# A nanobody against the helical face of LuxU

The binder covers a helical surface of LuxU, a phosphorelay protein from Vibrio. This surface combines charged side chains near the N-terminus, a stretch of aliphatic and aromatic residues broken by a glutamate, and a helix rich in serine and alanine.

Target sequence: MDILNKEKIERLSNEIGADNLPVLLDIFLSELSLYKKTLLEDETVDKEKYLREISHALKSSAASFGADRLCHVSIDMDARIKAGEALNPVADLEKMVQHLEETRETYQALVAK

Starting nanobody (VHH) sequence: QVQLQESGGGLVQPGGSLRLSCAASGFTGDVFISNWVRQAPGEGREWVSSIMGFSRATYYADSVKGRFTIARDNVKNTLYLLMDSLKSDDTAVYYCARISWYDSEANSLRISWGQGTQVTVSS

This is the structural model for those sequences.
Amino acid sequence: MDILNKEKIERLSNEIGADNLPVLLDIFLSELSLYKKTLLEDETVDKEKYLREISHALKSSAASFGADRLCHVSIDMDARIKAGEALNPVADLEKMVQHLEETRETYQALVAK
Amino acid sequence: QVQLQESGGGLVQPGGSLRLSCAASGFTGDVFISNWVRQAPGEGREWVSSIMGFSRATYYADSVKGRFTIARDNVKNTLYLLMDSLKSDDTAVYYCARISWYDSEANSLRISWGQGTQVTVSS
Repeated sequence: MDILNKEKIERLSNEIGADNLPVLLDIFLSELSLYKKTLLEDETVDKEKYLREISHALKSSAASFGADRLCHVSIDMDARIKAGEALNPVADLEKMVQHLEETRETYQALVAK
Repeated sequence: QVQLQESGGGLVQPGGSLRLSCAASGFTGDVFISNWVRQAPGEGREWVSSIMGFSRATYYADSVKGRFTIARDNVKNTLYLLMDSLKSDDTAVYYCARISWYDSEANSLRISWGQGTQVTVSS
């Protein structure tokens, strides 16, 4: 499962215009950083509820940007929630944070080129 | 299947204000990001502003920061661009663009474009 799927990024570039792709990639990076920061640092947020919400949102955003590994994790977590499974507030949070950072680092390296 | 229709453009004097609207119909997926993009005569398309579907975070091109505000009404399924302190350089056709994901198939990315609304800033 690819962290970054080049074919999907090329498809996005063709659809939105190559000159606009860097803008969308920067927005994606900002969103990944926001989610990670919120999970780790925002004491006012119900972390389990937030984790549920971003799992649902990341299905579409990660798919659109070709972040297949993050997309897979998000689909799995969203499906577990819809099946009524209680999330593990430590293990599932750590798993999501790990995948958010892994993806952010990979896409940051892409944008820096 | 998804149709986007812009409205609210027109002729205004420099320093004036306009509110653009983009109404969506036929929509059946999760919205990832909604965008305003403009195209001046003889130019390529220039990204103007975006709003995220989930986080609701907003983003602006440097040329419009402080003057333009993007907003979304989820009840009306309508995207807005509030434009203040308009300049002649803002003259363009303004398009809304929506990126959505459908759950029916793997790799179901959809980008939809409106047909545009003309904004003309002229003394």

Residues are numbered sequentially along each chain, without an antibody numbering scheme. All structures and outcomes here come from computation, and none from measurement. Each candidate is made from the best design so far and compared with it.

## CDR3 and CDR1 on the serine-rich helix

The first candidate carries L109P, which replaces a CDR3 leucine resting against the target's Ser64. It scores above the starting design, and the proline is kept. Pro109 touches both Ala63 and Ser64 of the target, and the binder's framework residue Trp47 gains a backbone hydrogen bond with the target's Asn20. Proline restricts the backbone, so it may help hold the loop in a shape that suits this surface.

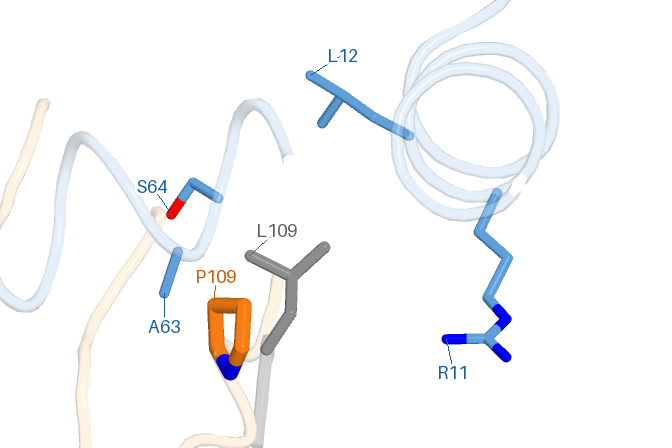
L109P near the target's Arg11, Leu12, Ala63 and Ser64, with the old side chain in gray, the new one in orange and target residues in blue. In every panel, a dashed line is a polar contact in that particular model; the description keeps to bonds found in a majority of the models.

The next candidate combines F32N in CDR1 with S50D in CDR2. Phe32 lies across the target's Ser60, Ser61, Ser64 and Phe65, while Ser50 only grazes its Ile27. Predicted affinity falls sharply, and neither substitution is kept. The binder can no longer be placed on the target with confidence, so there are no new contacts to interpret. Removing a broad aromatic surface and putting a charge near an isoleucine could both be costly, but their effects cannot be separated here.

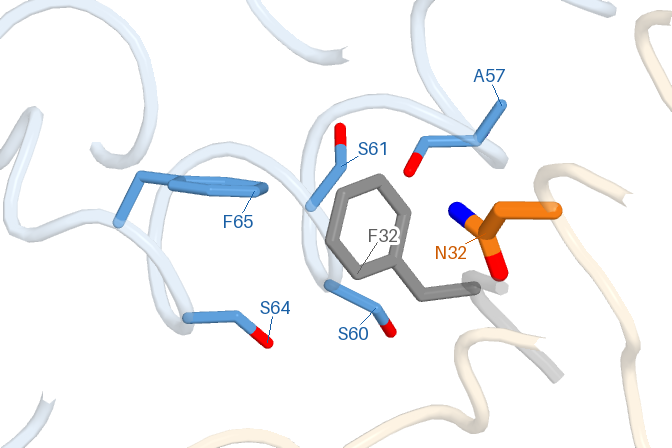
F32N with the target's Ala57, Ser60, Ser61, Ser64 and Phe65.

D30L replaces a CDR1 aspartate that touches the target's His56 and forms a hydrogen bond with it. The candidate scores about level with the best design so far, so Asp30 stays. Leu30 lies against His56 and Ser60 and makes a backbone hydrogen bond with the latter, while the binder's Trp101 picks up a contact with the target's Ile75. The aspartate's hydrogen bond appears to be replaceable.

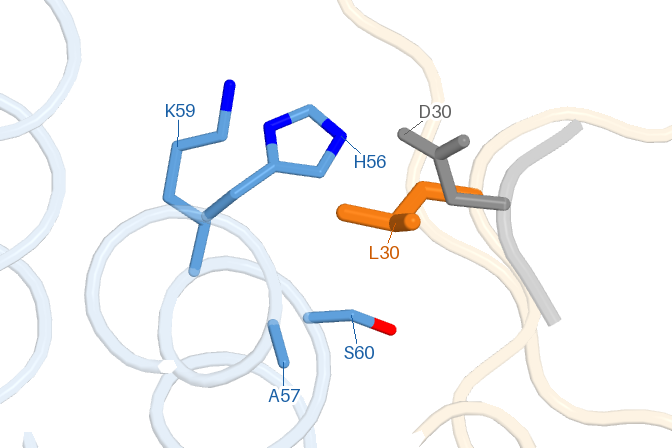
D30L beside the target's His56, Ala57, Lys59 and Ser60.

## The patches around the target's Glu15 and Tyr35

In CDR3, I111N changes an isoleucine that leans on the target's Glu15. This candidate scores below the best design so far and is dropped. Asn111 still touches Glu15 and adds a hydrogen bond to it. In the framework, Arg45 gains a hydrogen bond to the Glu15 backbone and Trp47 settles against the target's Asn20, but the binder's Asp103 loses a salt bridge with the target's Lys59. The added hydrogen bonds may not repay the cost of taking polar groups out of water, whereas a nonpolar side chain can cover the carbon portion of a glutamate cheaply.

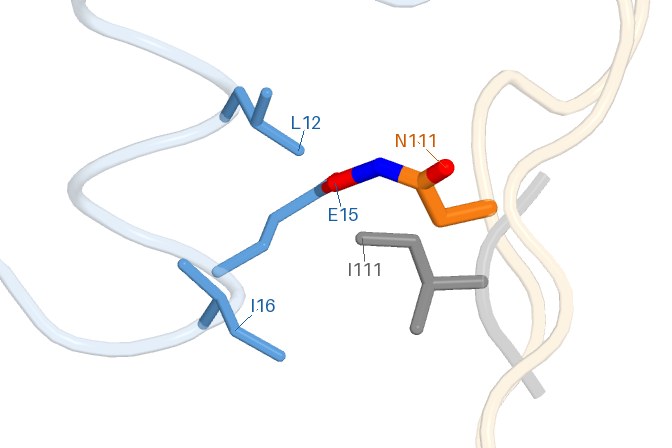
I111N with the target's Leu12, Glu15 and Ile16.

F54A substitutes a CDR2 phenylalanine that sits among the target's Tyr35, Tyr50, Glu53, Ile54 and Ala57. The result is a large fall in predicted affinity, and Phe54 is retained. Alanine reaches only Ala57, and the neighboring binder residue Ser55 loses its hydrogen bond to the target's Glu31. The ring probably fills a largely hydrophobic recess and steadies the adjoining loop, which a methyl group is too small to do.

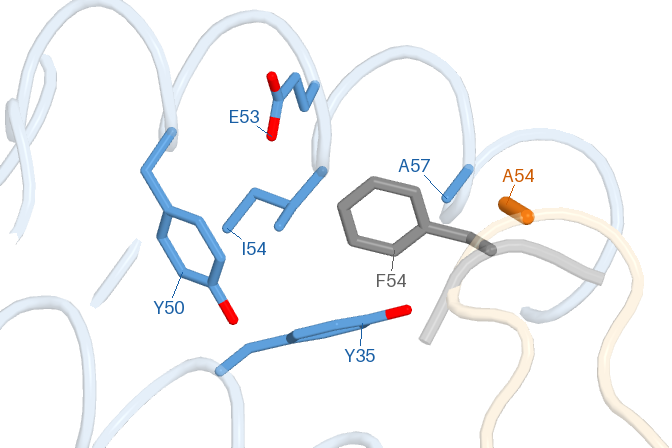
F54A among the target's Tyr35, Tyr50, Glu53, Ile54 and Ala57.

## CDR3 beside the target's Ala63 and Ser64

W101G removes a CDR3 tryptophan side chain that contacts the target's Ser60 and Ala63. The candidate scores far above the best design so far and takes its place. Gly101 makes a backbone hydrogen bond with the target's Ser64, and the contacts of the surrounding loop change. The binder's Tyr102 now meets the target's Lys8 and Ala63, and its Asn107 forms a hydrogen bond with Glu7. In exchange, the Asp103 salt bridge is lost, and Pro109 leaves Ala63 and Ser64. The likely explanation is that the bulky indole holds the loop away from the helix, while glycine lets the backbone approach.

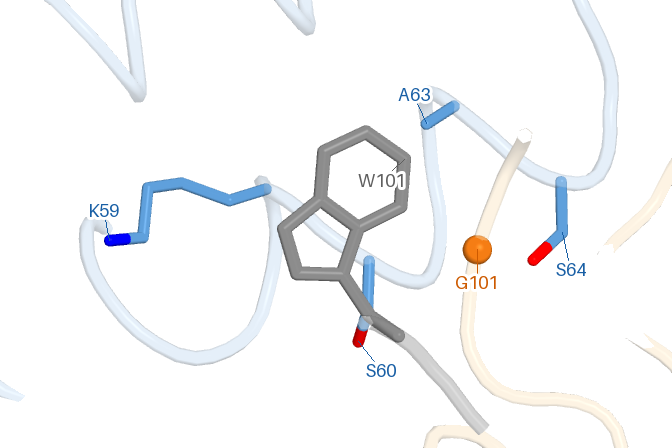
W101G near the target's Lys59, Ser60, Ala63 and Ser64.

G101V then puts a small branched side chain on the residue whose backbone bonds with the target's Ser64. Predicted affinity falls steeply, so the glycine stays. Val101 touches the target's Ser60 and Pro109 returns to Ser64, but the backbone bond disappears, along with the Tyr102 contacts and the bond from Asn107 to Glu7. Both valine and tryptophan fare much worse than glycine, suggesting that this loop arrangement needs either the free space or the backbone flexibility that glycine provides.

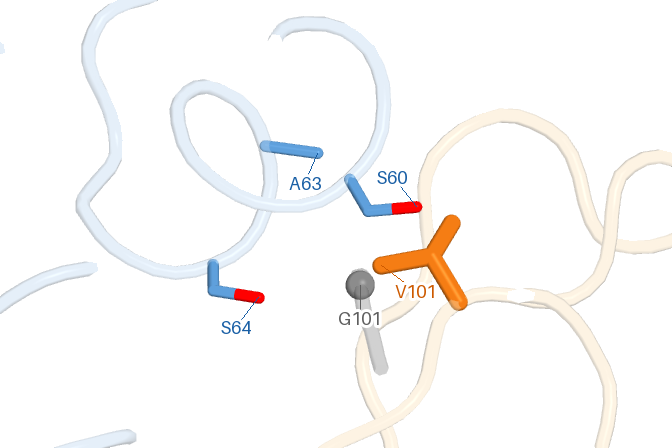
G101V with the target's Ser60, Ala63 and Ser64.

## CDR2 over the target's Ile27 and Glu31

M52W in CDR2 is tried together with I99L in CDR3. Met52 lies on the target's Ile27 and Glu31, whereas Ile99 makes only glancing contact with its Ile16, Leu24 and Ser64. Predicted affinity rises, and both substitutions are carried forward. Trp52 keeps the methionine's contacts, extends to the target's Phe28, Ser61 and Phe65, and forms a hydrogen bond with Tyr35. Leu99 merely brushes Leu12 and Leu24. Meanwhile, the binder's Asp30 trades its bond to His56 for a backbone bond with Ser60. The contacts point to the indole filling space between helices, although the leucine may also contribute.

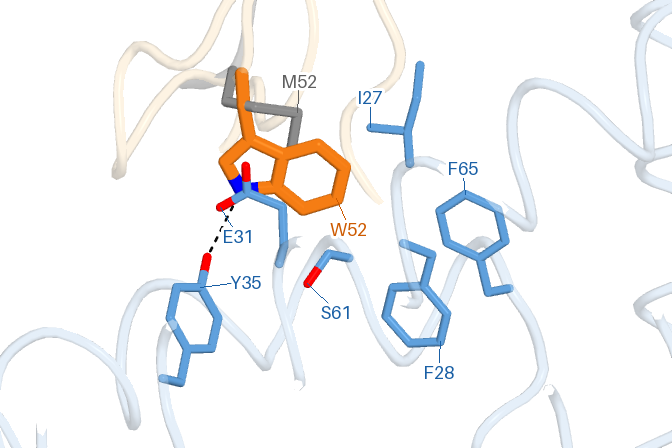
M52W among the target's Ile27, Phe28, Glu31, Tyr35, Ser61 and Phe65.

W52N exchanges that tryptophan, with its aromatic neighbors and its bond to the target's Tyr35, for a short amide. The candidate scores below the best design so far, and Trp52 remains. Asn52 scarcely reaches Glu31 and Tyr35, and the binder's Phe32 loses contact with Ser64. Leu99 moves against the target's Leu12 and Ser64, and Asp30 regains its bond to His56, without making up the difference. Because Leu99 is present in both designs, this comparison supports a contribution from the large ring itself.

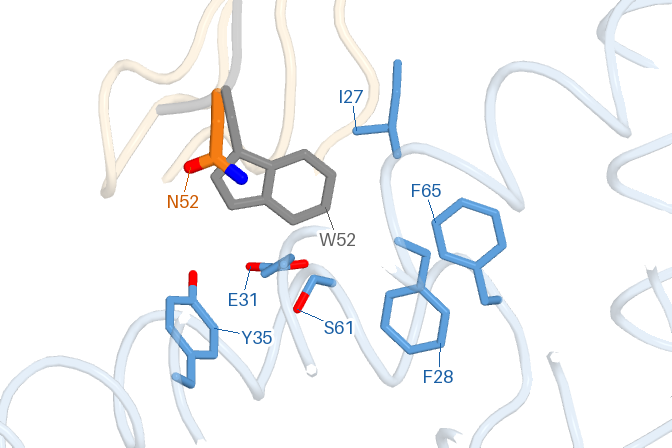
W52N with the target's Ile27, Phe28, Glu31, Tyr35, Ser61 and Phe65.

## Loop contacts with the target's Lys8, Glu31 and Ser60

Y102G removes the CDR3 ring that rests against the target's Lys8 and Ala63. Predicted affinity falls, and the tyrosine is kept. Gly102 has no consistent contact with the target. Backbone hydrogen bonds also vanish elsewhere, from the binder's Asp30, Gly101 and Asn107 to the target's Ser60, Ser64 and Arg11, respectively. The ring may anchor the loop, and adjacent glycines may also leave it too flexible.

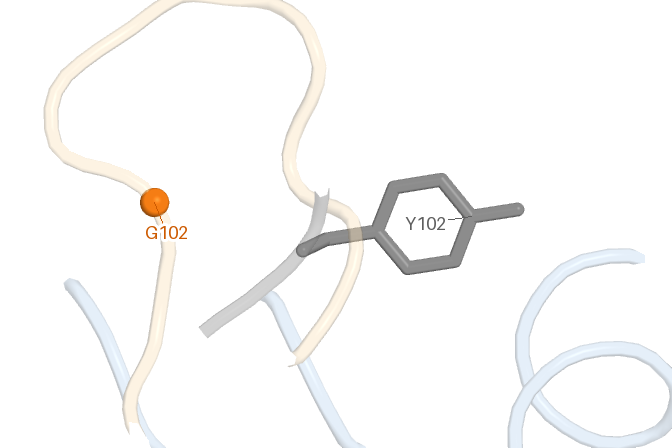
Y102G with the old binder laid onto the new pose, and no target residue near enough to be drawn.

Another candidate pairs D30M in CDR1 with S55N in CDR2. Asp30 has a backbone hydrogen bond with the target's Ser60, and Ser55 bonds to its Glu31. The pair scores below the best design so far and is discarded. Met30 makes no lasting contact, while Asn55 preserves a bond to Glu31. Either the lost CDR1 contact or the extra bulk at position 55 could be responsible.

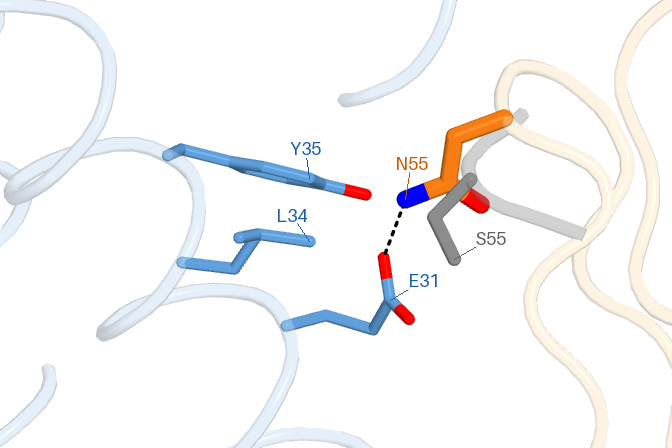
S55N beside the target's Glu31, Leu34 and Tyr35.

S55H changes only the serine that bonds to the target's Glu31. Here too predicted affinity falls, so Ser55 stays. Histidine maintains the hydrogen bond, but in CDR1 Asp30 loses its bond with Ser60, and Phe32 comes away from Ser60 and Ser61. The binder's Val31, Trp47 and Leu99 gain contacts with the target's Ala57, Asn20 and Leu12, respectively. A larger hydrogen-bonding residue seems to shift how the binder sits, and a preference for small size would also fit the result for the asparagine-containing pair.

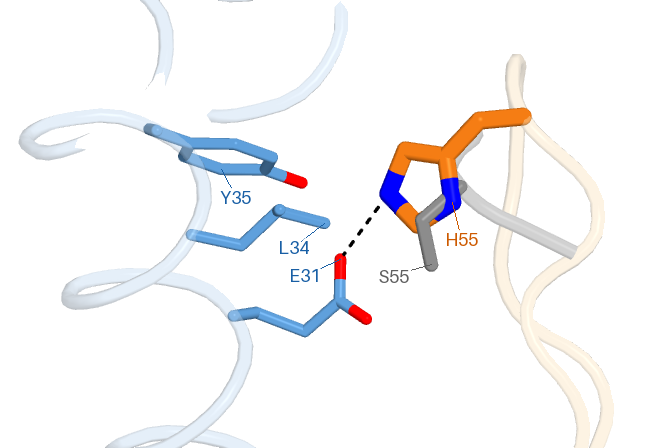
S55H beside the target's Glu31, Leu34 and Tyr35.

D30S shortens and neutralizes the CDR1 residue whose backbone bonds with the target's Ser60. Predicted affinity is essentially unchanged, and the design keeps Asp30. Serine makes the same backbone bond, which suggests that the negative charge matters little here, in line with the earlier leucine result.

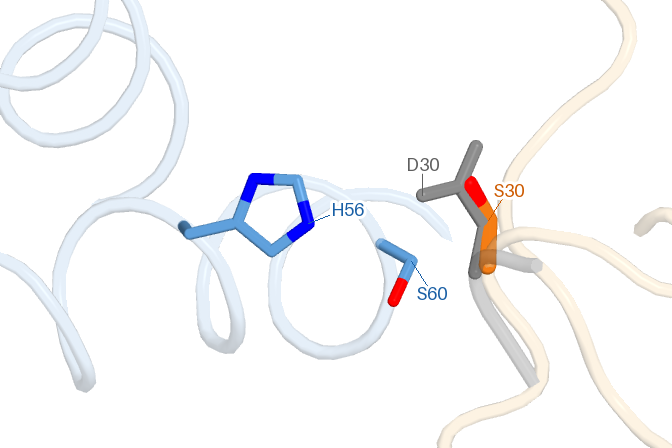
D30S with the target's His56 and Ser60.

## CDR3 along the target's N-terminal helix

Y102S and N107G are made together in CDR3. Tyr102 contacts the target's Lys8 and Ala63, while Asn107 lies against its Arg11 and shares a backbone hydrogen bond with it. The candidate scores below the best design so far, and neither substitution is adopted. Ser102 finds no stable partner, and Gly107 only skims Ala63. The binder's Ser108 bonds to Arg11 instead and Pro109 touches Ser64, but Asp30, Trp47 and Gly101 lose their backbone bonds with the target. The resemblance to Y102G suggests that losing the ring is part of the cause, while the effect of N107G alone is unknown.

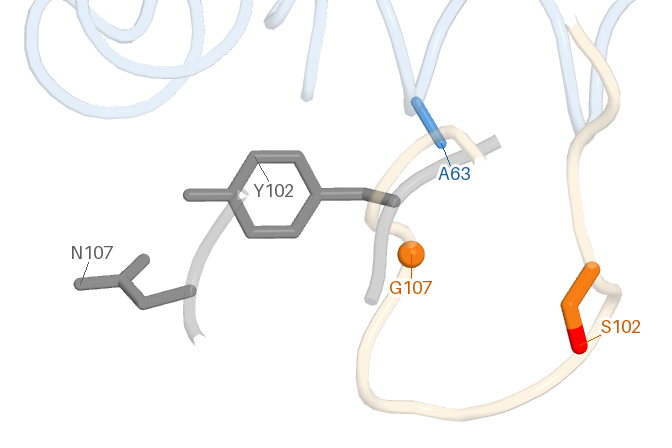
Y102S and N107G near the target's Ala63, with the old binder laid onto the new pose.

I111V trims a carbon from the isoleucine resting on the target's Glu15. The two designs score about the same, and Ile111 is left in place. Valine keeps the Glu15 contact. Together with the asparagine result, this implies that nonpolar character matters more at this position than exact length.

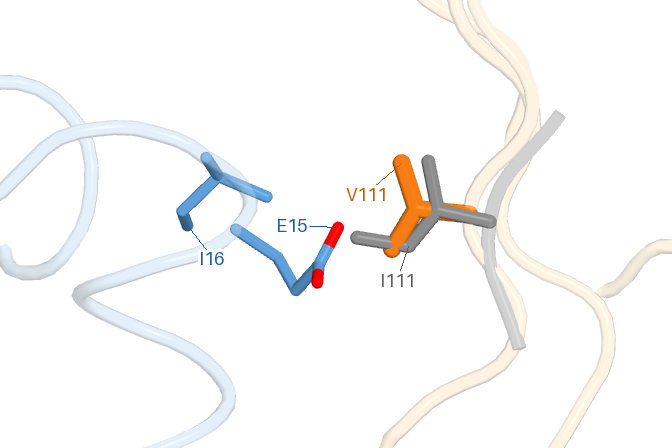
I111V with the target's Glu15 and Ile16.

Y102F removes the hydroxyl from the tyrosine that meets the target's Lys8 and Ala63. Predicted affinity holds roughly steady, and Tyr102 is retained. Phenylalanine touches the same residues, which neither glycine nor serine does, so the ring appears to be the useful part of the side chain.

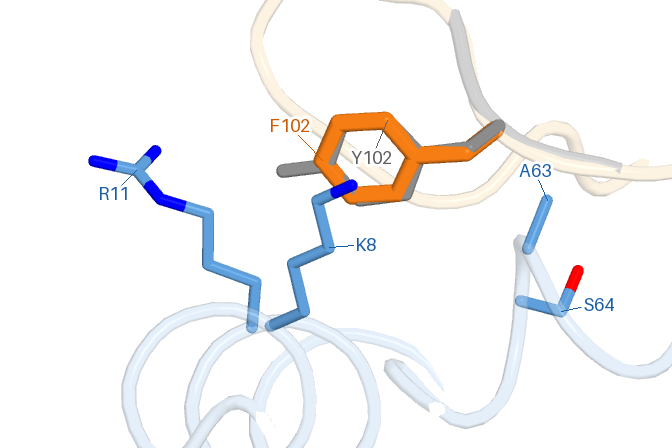
Y102F near the target's Lys8, Arg11, Ala63 and Ser64.

## The whole interface

The best design overall carries M52W, I99L, W101G and L109P. It scores far above the starting nanobody, and its interface is predicted with confidence.

Final sequence: QVQLQESGGGLVQPGGSLRLSCAASGFTGDVFISNWVRQAPGEGREWVSSIWGFSRATYYADSVKGRFTIARDNVKNTLYLLMDSLKSDDTAVYYCARLSGYDSEANSPRISWGQGTQVTVSS

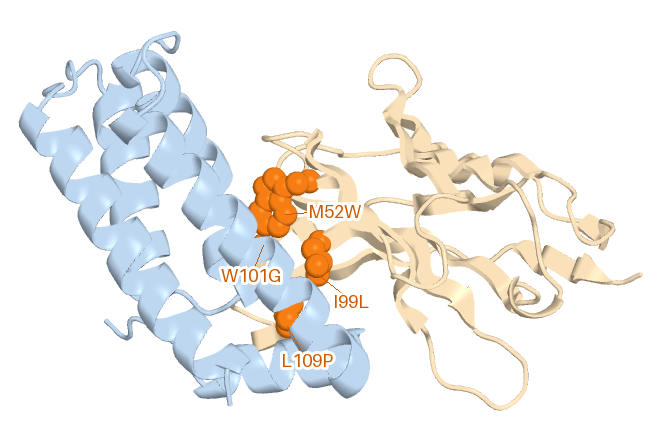
The final complex, with the target in pale blue, the binder in pale orange and the side chains that differ from the start as orange spheres.

The predictions favor a binder that brings aromatic rings to this face of LuxU. Phe54 fills the patch around the target's Tyr35 and Tyr50, Trp52 reaches its Phe28 and Phe65, and either tyrosine or phenylalanine at binder position 102 spans its Lys8 and Ala63. Phe32 probably belongs in this group, although it is only changed alongside Ser50.

Elsewhere on the binder, the predictions favor glycine at 101, where the backbone meets the serine-rich helix, and a small serine at 55 to bond with the target's Glu31. Position 111 suits isoleucine or valine. Proline is preferred to leucine at 109, where it ends up against the target's Arg11, Leu12 and Glu15. Position 30 tolerates leucine or serine in the designs where each is tried, and the separate value of Leu99 remains unresolved.

The changes to avoid, by these predictions, are replacing the interface rings with small residues, adding a side chain at 101, enlarging position 55, and trading the nonpolar contact at 111 for a hydrogen bond.